The target was a rubrerythrin diiron-binding domain-containing protein from Bacteria candidate phyla.

Target sequence: MENKELLKNIKQAVKMENEAALFYKHVALLSKDIRAGEMLMQFSQDEEKHRRILEYVVESYKHNHEKFDFPDIGPPPESGTLETSPLYAKKLSELTGESKPVLLTLREFIKKENIAIALYSKLSESSHDVNIRKFFGSLVKWEQRHLDLLERQATAFAVNR

Starting minibinder sequence: DDDDDEEDEAAIERFARPYAARIRERYPGMPPEEAYEEALELLRQIYALGPEAARLFARIMKRFLGVQ

This is the structural model for those sequences.
């Protein structure tokens, strides 16, 4: 992939991460379910971090003789950090009373996470540069964690209806 | 451009009060004027993303707030 095409995809990723961060934050604030709201707020913070890192990569290209700098992102937290296990998720569903609006919103977020995973997987797999593969591979892991947690929550809401 | 800004501000004002009320339900200690200003700021950020994002957000708001 040429550097110009890569730059275009990274700029697209910046916009995508910014939109995701804002939507997660808004739905977190709208949610009457405190635990779901805390999860979505954490997702918002994760996406904001990803946006800032991607913006750094864009700026590095512009100001470093058209050479990208891909920092180490680090792995996502291990399972169980957000207390979204199936048993816990069922308890959350019992507390909300607003399962239909939350479930439909979760489906929209799942679509957004799948789009992000597809983009980052493509950018990782299309490069021979180990640093580029590692950078976007790390983003895939972060978005996969979000997807897994969203799908667990959506399943818990559907079971408790 | 100027017409789009006026439509965006009208939509923002339409949602701001219901949204602020929802913010206060989640954070009962937040003063009403602070919740309203937070709602305005957040809505302006969404509408600045462009019309497609604004339309998606409006659908989400209607589902949570029960407004038309």
């Amino acid at each position: 992939m040429e550097n110009k095409e890569l730059l275009k995809n990274i700029k697209q990723a910046v916009k995508m991460e910014n939109e995701a961060a804002l939507f997660y934050k808004h739905v977190a604030l709208l949610s009457k379910d405190i635990r779901a709201g805390e999860m979505l707020m954490q997702f918002s913070q994760d996406e904001e971090k990803h946006r800032r890192i991607l913006e750094y990569v864009v700026e590095s290209y512009k100001h470093n003789h058209e050479k990208f700098d891909f920092p180490d992102i680090g792995p996502p937290p291990e399972s169980g950090t957000l207390e979204t296990s199936p048993l816990y998720a069922k308890k959350l569903s019992e507390l909300t009373g607003e399962s239909k609006p939350v479930l439909l919103t979760l489906r929209e977020f799942i679509k957004k996470e799948n789009i992000a995973i597809a983009l980052y997987s493509k950018l990782s797999e299309s490069s021979h540069d180990v640093n580029i593969r590692k950078f976007f591979g790390s983003l895939v892991k972060w978005e996969q964690r979000h997807l897994d947690l969203l799908e667990r929550q959506a399943t818990a809401f559907a079971v408790n209806r | 451009d100027d017409d789009d800004d006026e439509e965006d501000e009208a939509a923002i004002e339409r949602f701001a009060r219901p949204y602020a009320a929802r913010i206060r339900e989640r954070y009962p200690g937040m003063p009403p004027e602070e919740a309203y200003e937070e709602a305005l700021e957040l809505l302006r950020q969404i509408y600045a993303l462009g019309p497609e994002a604004a339309r998606l957000f409006a659908r989400i708001m209607k589902r949570f707030l029960g407004v038309q």

All structures and binding outcomes here were predicted by computation, with no measured affinities behind them.

## Mutant 1: Glu38Gln

Glu38Gln, in the binder's second helix, left predicted binding essentially unchanged from the starting design, the first reference. Glu38 had only grazed the target's Lys25, and glutamine made no steady target contact, so there was apparently little to lose. The mutation was not kept.

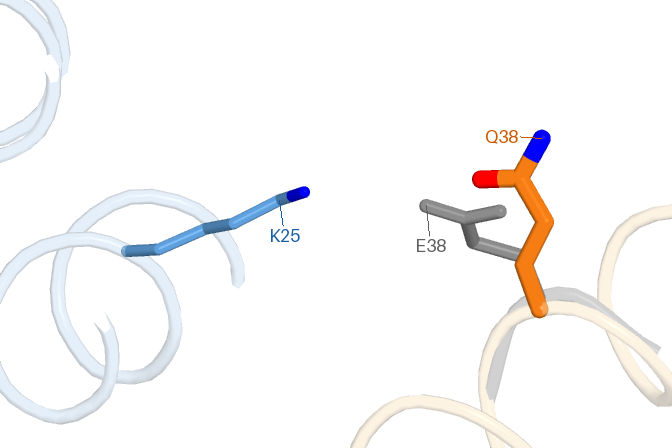
Glu38Gln near the target's Lys25, with the old side chain in gray, the new one in orange and target residues in blue. In every panel, a dashed line is a polar contact in that particular model; only those that persist from model to model count as bonds in the text.

## Mutant 2: Gln45Glu/Leu56Met

Gln45Glu/Leu56Met gave a predicted gain. In helix 2, Glu45 lay against the target's Leu22 as glutamine had. In helix 3, the longer, more flexible Met56 retained leucine's contacts with target Phe23 and Glu108 and also reached Lys112. The binder's Arg63 added a hydrogen bond to target Thr105 and a salt bridge to Glu108. Neither mutation was tested alone, so the credit could not be divided. This mutant became the reference.

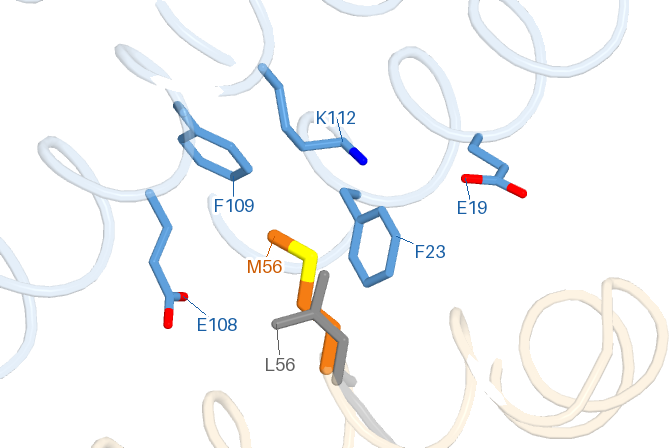
Leu56Met with the target's Phe23, Glu108, Phe109 and Lys112.

## Mutant 3: Ala53Gly

Ala53Gly was predicted to weaken binding and was discarded. The alanine methyl in helix 3 had rested on the target's Phe23, which glycine hardly reached, and the binder's Met61 also lost contact with target Leu30. Reduced nonpolar contact and glycine's tendency to loosen helices were both plausible causes.

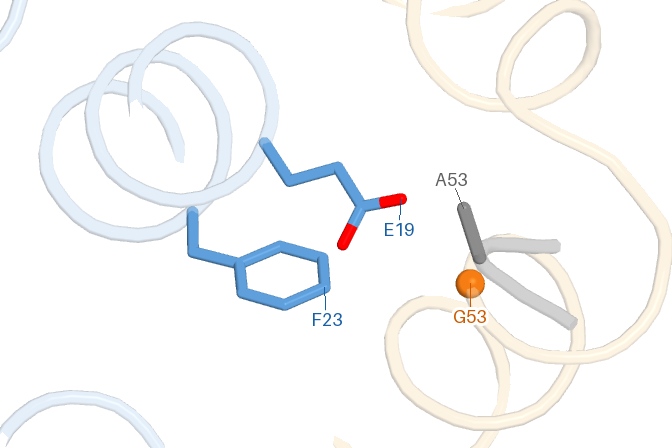
Ala53Gly beside the target's Glu19 and Phe23.

## Mutant 4: Glu45Phe/Phe57Lys

Glu45Phe/Phe57Lys brought a large predicted loss and was dropped. In the reference, Glu45 had touched the target's Leu22, while Phe57 in helix 3 met target Phe23 and His26. The mutant could not be placed reliably on the target, leaving no new contacts to interpret. Burying a lysine charge among aromatic rings may have been costly, but the added bulk at position 45 could also have been responsible.

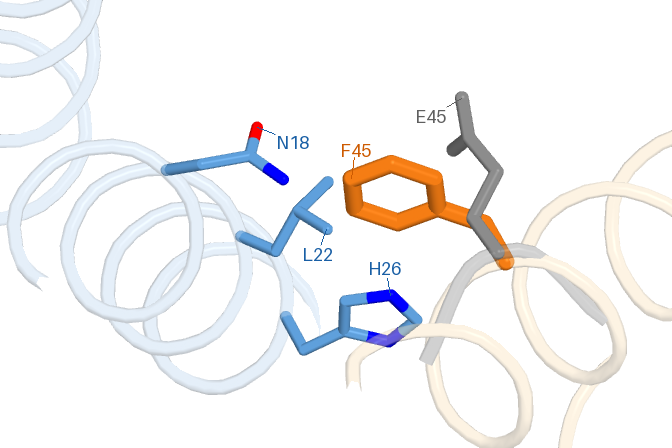
Glu45Phe near the target's Asn18, Leu22 and His26, with the mutant laid onto the reference's pose.

## Mutant 5: Phe57Ala

Phe57Ala was predicted to strengthen binding. Alanine gave up the ring's contact with target His26 and only brushed Phe23. However, the binder's Met56 now reached target Phe109 and its Met61 reached His26, although some contacts from helices 1 and 2 disappeared. Removing the bulky ring may have let helix 3 settle more comfortably against the target. The mutation was carried forward in a new reference.

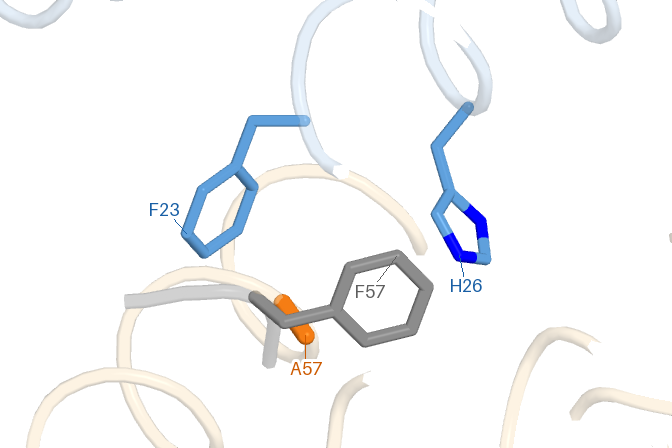
Phe57Ala facing the target's Phe23 and His26.

## Mutant 6: Tyr19Asp/Arg63Ile

Tyr19Asp/Arg63Ile was expected to hurt binding. In helix 1, Asp19 still hydrogen-bonded to the target's His26, but traded tyrosine's packing against His26 and Leu30 for contact with Leu29. In helix 3, Ile63 touched only target Pro101, losing arginine's contacts with Leu104, Thr105 and Glu108. Either mutation could have caused the loss, and both were set aside.

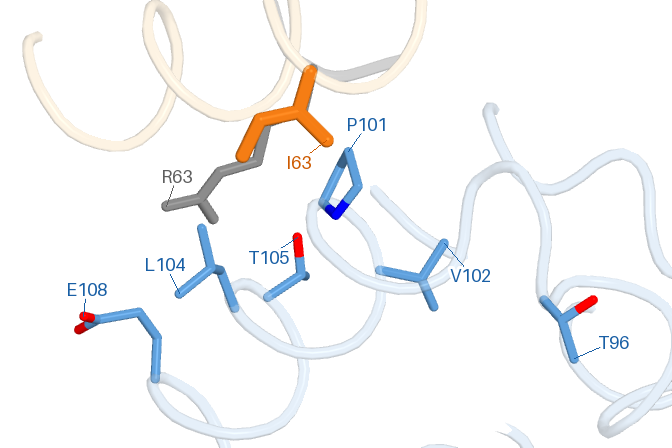
Arg63Ile with the target's Pro101, Leu104, Thr105 and Glu108.

## Mutant 7: Met56Glu/Arg59His

Met56Glu/Arg59His, both in helix 3, made no clear difference to predicted binding. Glu56 stayed against the target's Phe23 and formed a salt bridge with Lys112, but brought its negative charge close to target Glu19 and Glu108. His59 lost arginine's salt bridge to Glu108 and found no steady partner. Favorable and unfavorable charge effects may have canceled, and the reference stood.

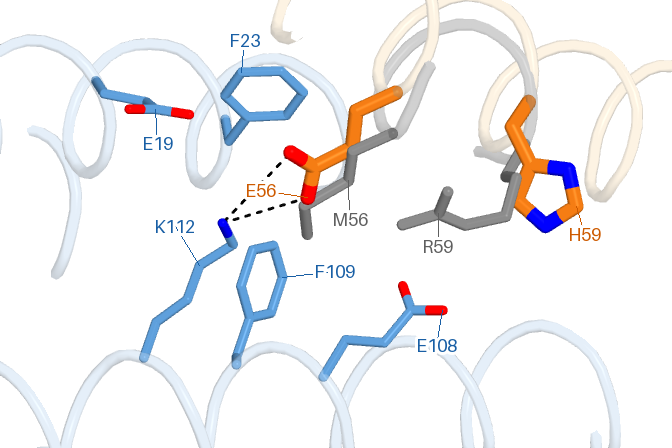
Met56Glu/Arg59His with the target's Glu19, Phe23, Glu108 and Lys112.

## Mutant 8: Arg63Lys

With Arg63Lys, predicted binding stayed about level. Lysine kept the positive charge but contacted only the target's Pro101, giving up the packing on Leu104, the hydrogen bond to Thr105 and the salt bridge to Glu108. Those interactions apparently contributed less than the structure suggested. The reference retained arginine.

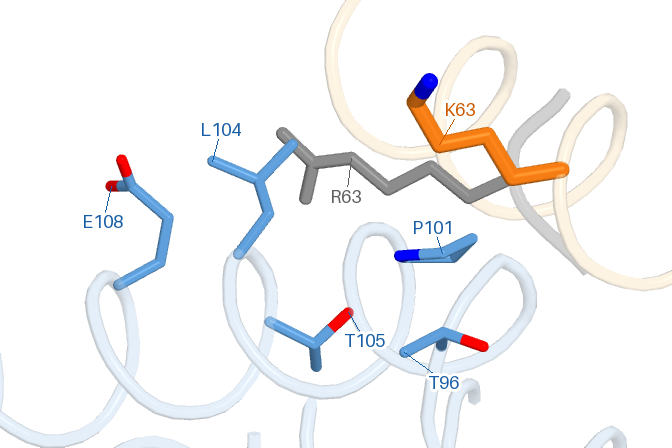
Arg63Lys near the target's Pro101, Leu104, Thr105 and Glu108.

## Mutant 9: Phe64Leu

Phe64Leu, near the end of helix 3, produced a predicted loss and was not adopted. Phenylalanine had lain against the target's Val27 and Leu30. Leucine held on to Leu30 and picked up Pro101 and Val102, but left Val27. Although it touched more residues, the smaller side chain probably filled this nonpolar patch less well than a broad, flat ring.

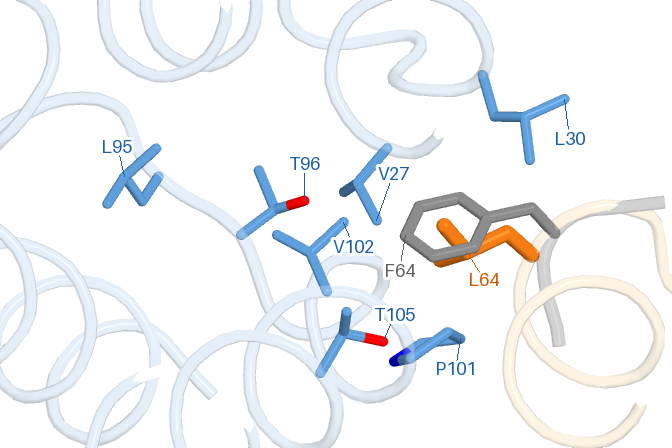
Phe64Leu among the target's Val27, Leu30, Pro101 and Val102.

## Mutant 10: Phe64Lys

Phe64Lys was also predicted to weaken binding. Of the ring's two target partners, Val27 and Leu30, lysine kept only Leu30. A slender, charged side chain seemed a poor match for this hydrophobic surface, and Phe64 stayed in the reference.

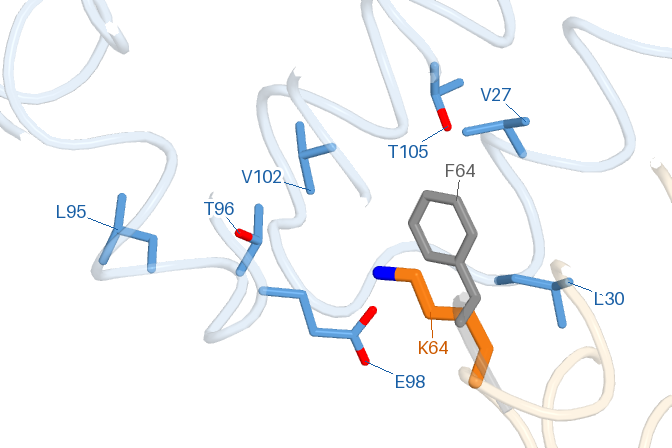
Phe64Lys with the target's Val27, Leu30 and Val102.

## Mutant 11: Ala53Pro

Ala53Pro was neutral for predicted binding and was not carried forward. Proline rested on the target's Phe23 just as alanine had. It often disrupts helices, but is usually tolerated near their beginning, as here in helix 3. Together with the glycine mutant, this suggested that a small nonpolar contact with Phe23 mattered.

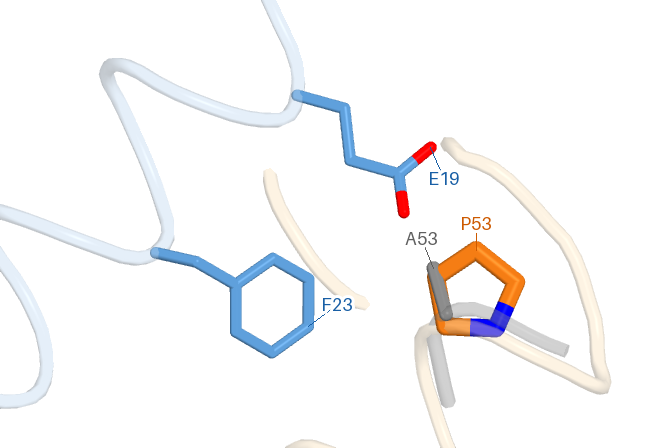
Ala53Pro beside the target's Glu19 and Phe23.

## Mutant 12: Arg63Phe

Arg63Phe neither helped nor hurt appreciably in the prediction. The ring preserved contact with the target's Pro101 and Leu104 but lost the polar bonds to Thr105 and Glu108. With both lysine and phenylalanine tolerated, position 63 appeared to need neither those bonds nor a positive charge. The reference was unchanged.

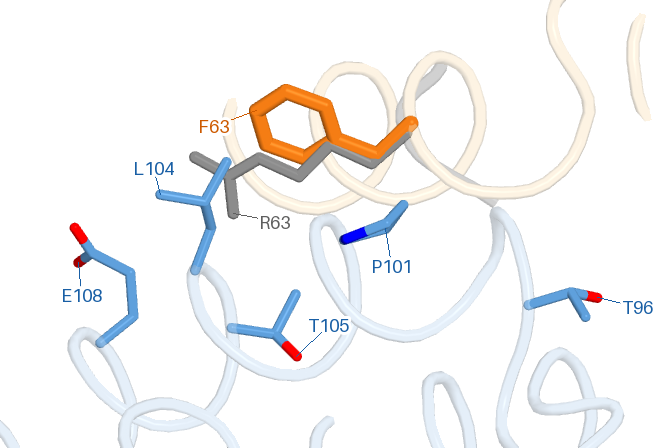
Arg63Phe near the target's Pro101, Leu104, Thr105 and Glu108.

## Mutant 13: Tyr19Leu

Tyr19Leu was expected to help binding. Leucine gave up tyrosine's hydrogen bond and packing with the target's His26 but remained against Leu30. Meanwhile, the binder's Ile23 gained contact with target Leu29, and its Leu42 with target Leu22 and His26. A compact hydrophobic side chain may have suited this leucine-rich surface better than a large ring with a polar tip. This mutant became the reference.

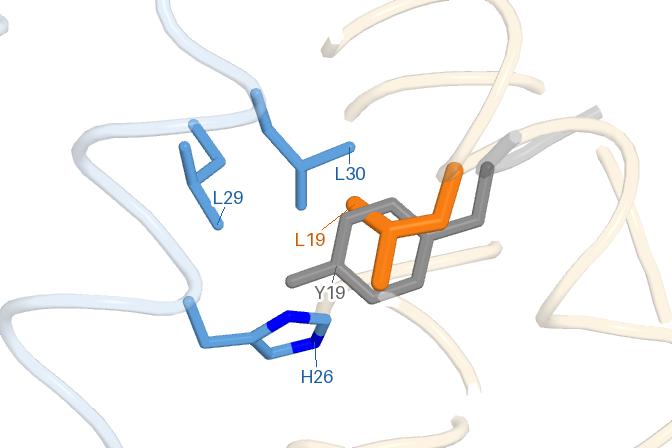
Tyr19Leu with the target's His26, Leu29 and Leu30.

## Mutant 14: Leu19Arg

A large predicted loss followed Leu19Arg, which was rejected. Arginine kept contact with the target's Leu30, added packing against His26, and hydrogen-bonded to that histidine's side chain and backbone. Yet the binder's Ile23 lost target Leu29, and its Leu42 lost target Leu22 and Lys25. The new bonds probably could not repay the disturbed packing and the cost of drawing a charge out of water.

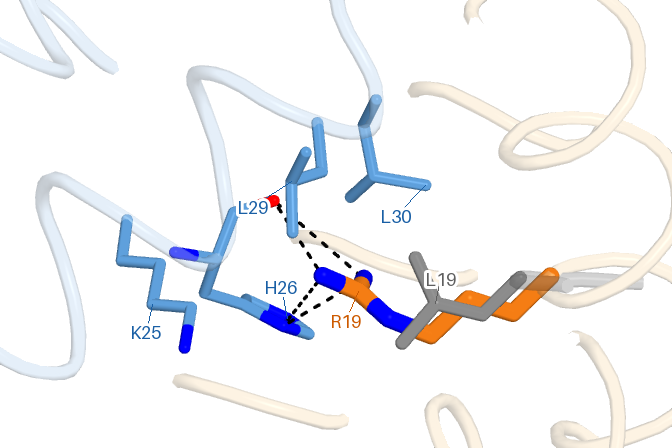
Leu19Arg near the target's Lys25, His26, Leu29 and Leu30.

## Mutant 15: Arg26Lys

Arg26Lys, in helix 1, left predicted binding much as it was. Arginine had only skimmed the target around Ala28, Leu29 and Ile34. Lysine hydrogen-bonded to the backbone of target Ala28 and Ser31 and lay against Leu29. Such bonds at the edge of an interface compete with water, which may explain why they added little. The mutation was not kept.

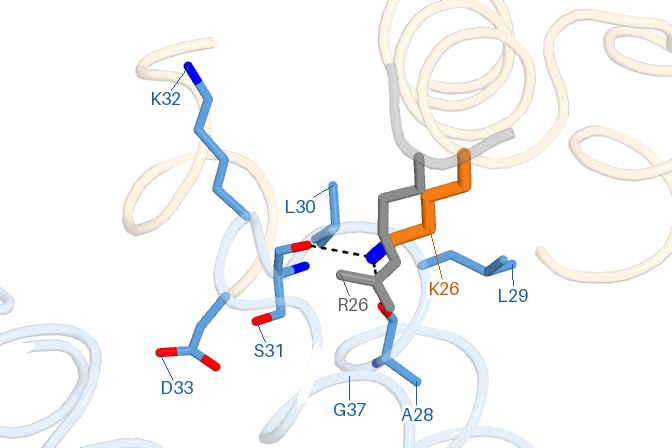
Arg26Lys with the target's Ala28, Leu29 and Ser31.

## Mutant 16: Ala53Gly/Phe64Leu

Ala53Gly/Phe64Leu gave a predicted loss, as each mutation had separately in earlier references. Gly53 again nearly lost the target's Phe23. Phe64 had by now been contacting target Val27, Leu30, Val102 and Thr105; leucine kept the first two but exchanged the others for Pro101. Trimming both ends of helix 3 presumably left a looser fit, and neither mutation was retained.

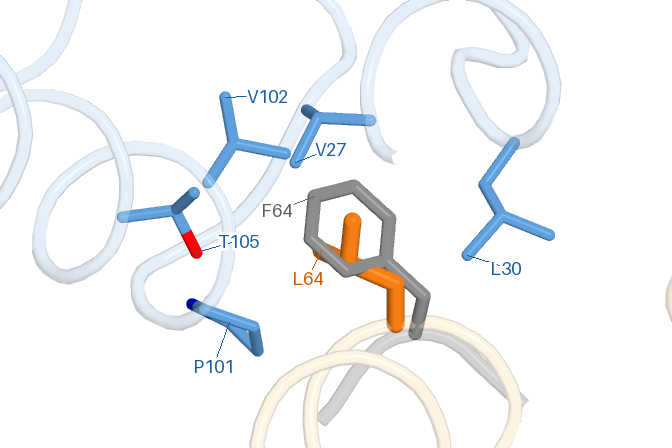
Phe64Leu with the target's Val27, Leu30, Pro101, Val102 and Thr105.

## Mutant 17: Leu19Gln/Met61Phe

Leu19Gln/Met61Phe was predicted to weaken binding sharply and was discarded. Gln19 still touched the target's Leu30, and Phe61 in helix 3 met target His26 and Leu30 as methionine had, so the contacts did not explain the loss. A polar amide beside Leu30 or a rigid ring in place of flexible methionine might have been responsible, but the two were not separated.

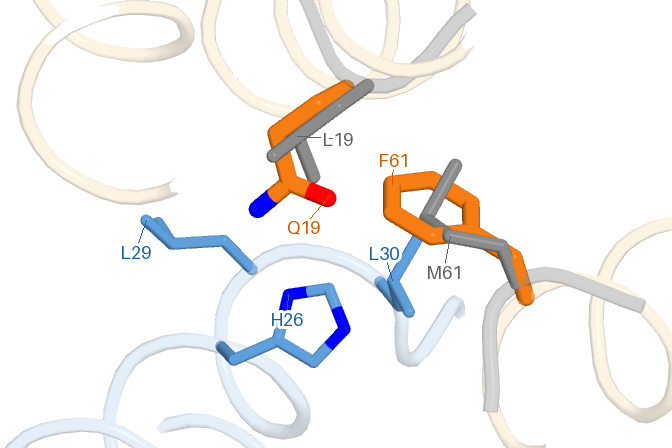
Leu19Gln/Met61Phe with the target's His26, Leu29 and Leu30.

## The final design

The best design was mutant 13, which carried Tyr19Leu/Gln45Glu/Leu56Met/Phe57Ala. It showed a large predicted gain over the starting design, and its interface was modelled with confidence.

Final sequence: DDDDDEEDEAAIERFARPLAARIRERYPGMPPEEAYEEALELLREIYALGPEAARMAARIMKRFLGVQ

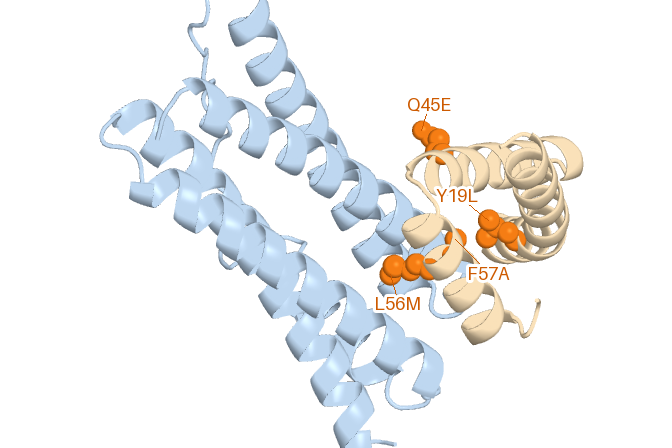
The final complex, with the target in pale blue, the binder in pale orange and the side chains that differ from the start as orange spheres.

## What the target wants

The predictions favored nonpolar coverage of the target helix bearing Leu22, Phe23, His26, Val27, Leu29 and Leu30. The binder's Leu42, Ile46, Leu49, Ile60, Met61 and Leu65 supplied much of it, though none was varied alone. Among the tested binder positions, the preferences were for leucine at 19 against target Leu30, alanine or proline at 53 against Phe23, alanine rather than phenylalanine at 57, and phenylalanine at 64 against Val27 and Leu30. Glu45 and Met56 were favored as a pair.

Binder positions 26, 38 and 63 tolerated the single substitutions tried, and gaining or losing polar bonds at 26 and 63 barely moved predicted binding. The predictions argued against glycine at 53, leucine or lysine at 64, and arginine at 19. Aspartate or glutamine at 19 and lysine at 57 were also suspect, though they appeared only in double mutants. Overall, the predictions favored well-fitting hydrophobic side chains over extra hydrogen bonds.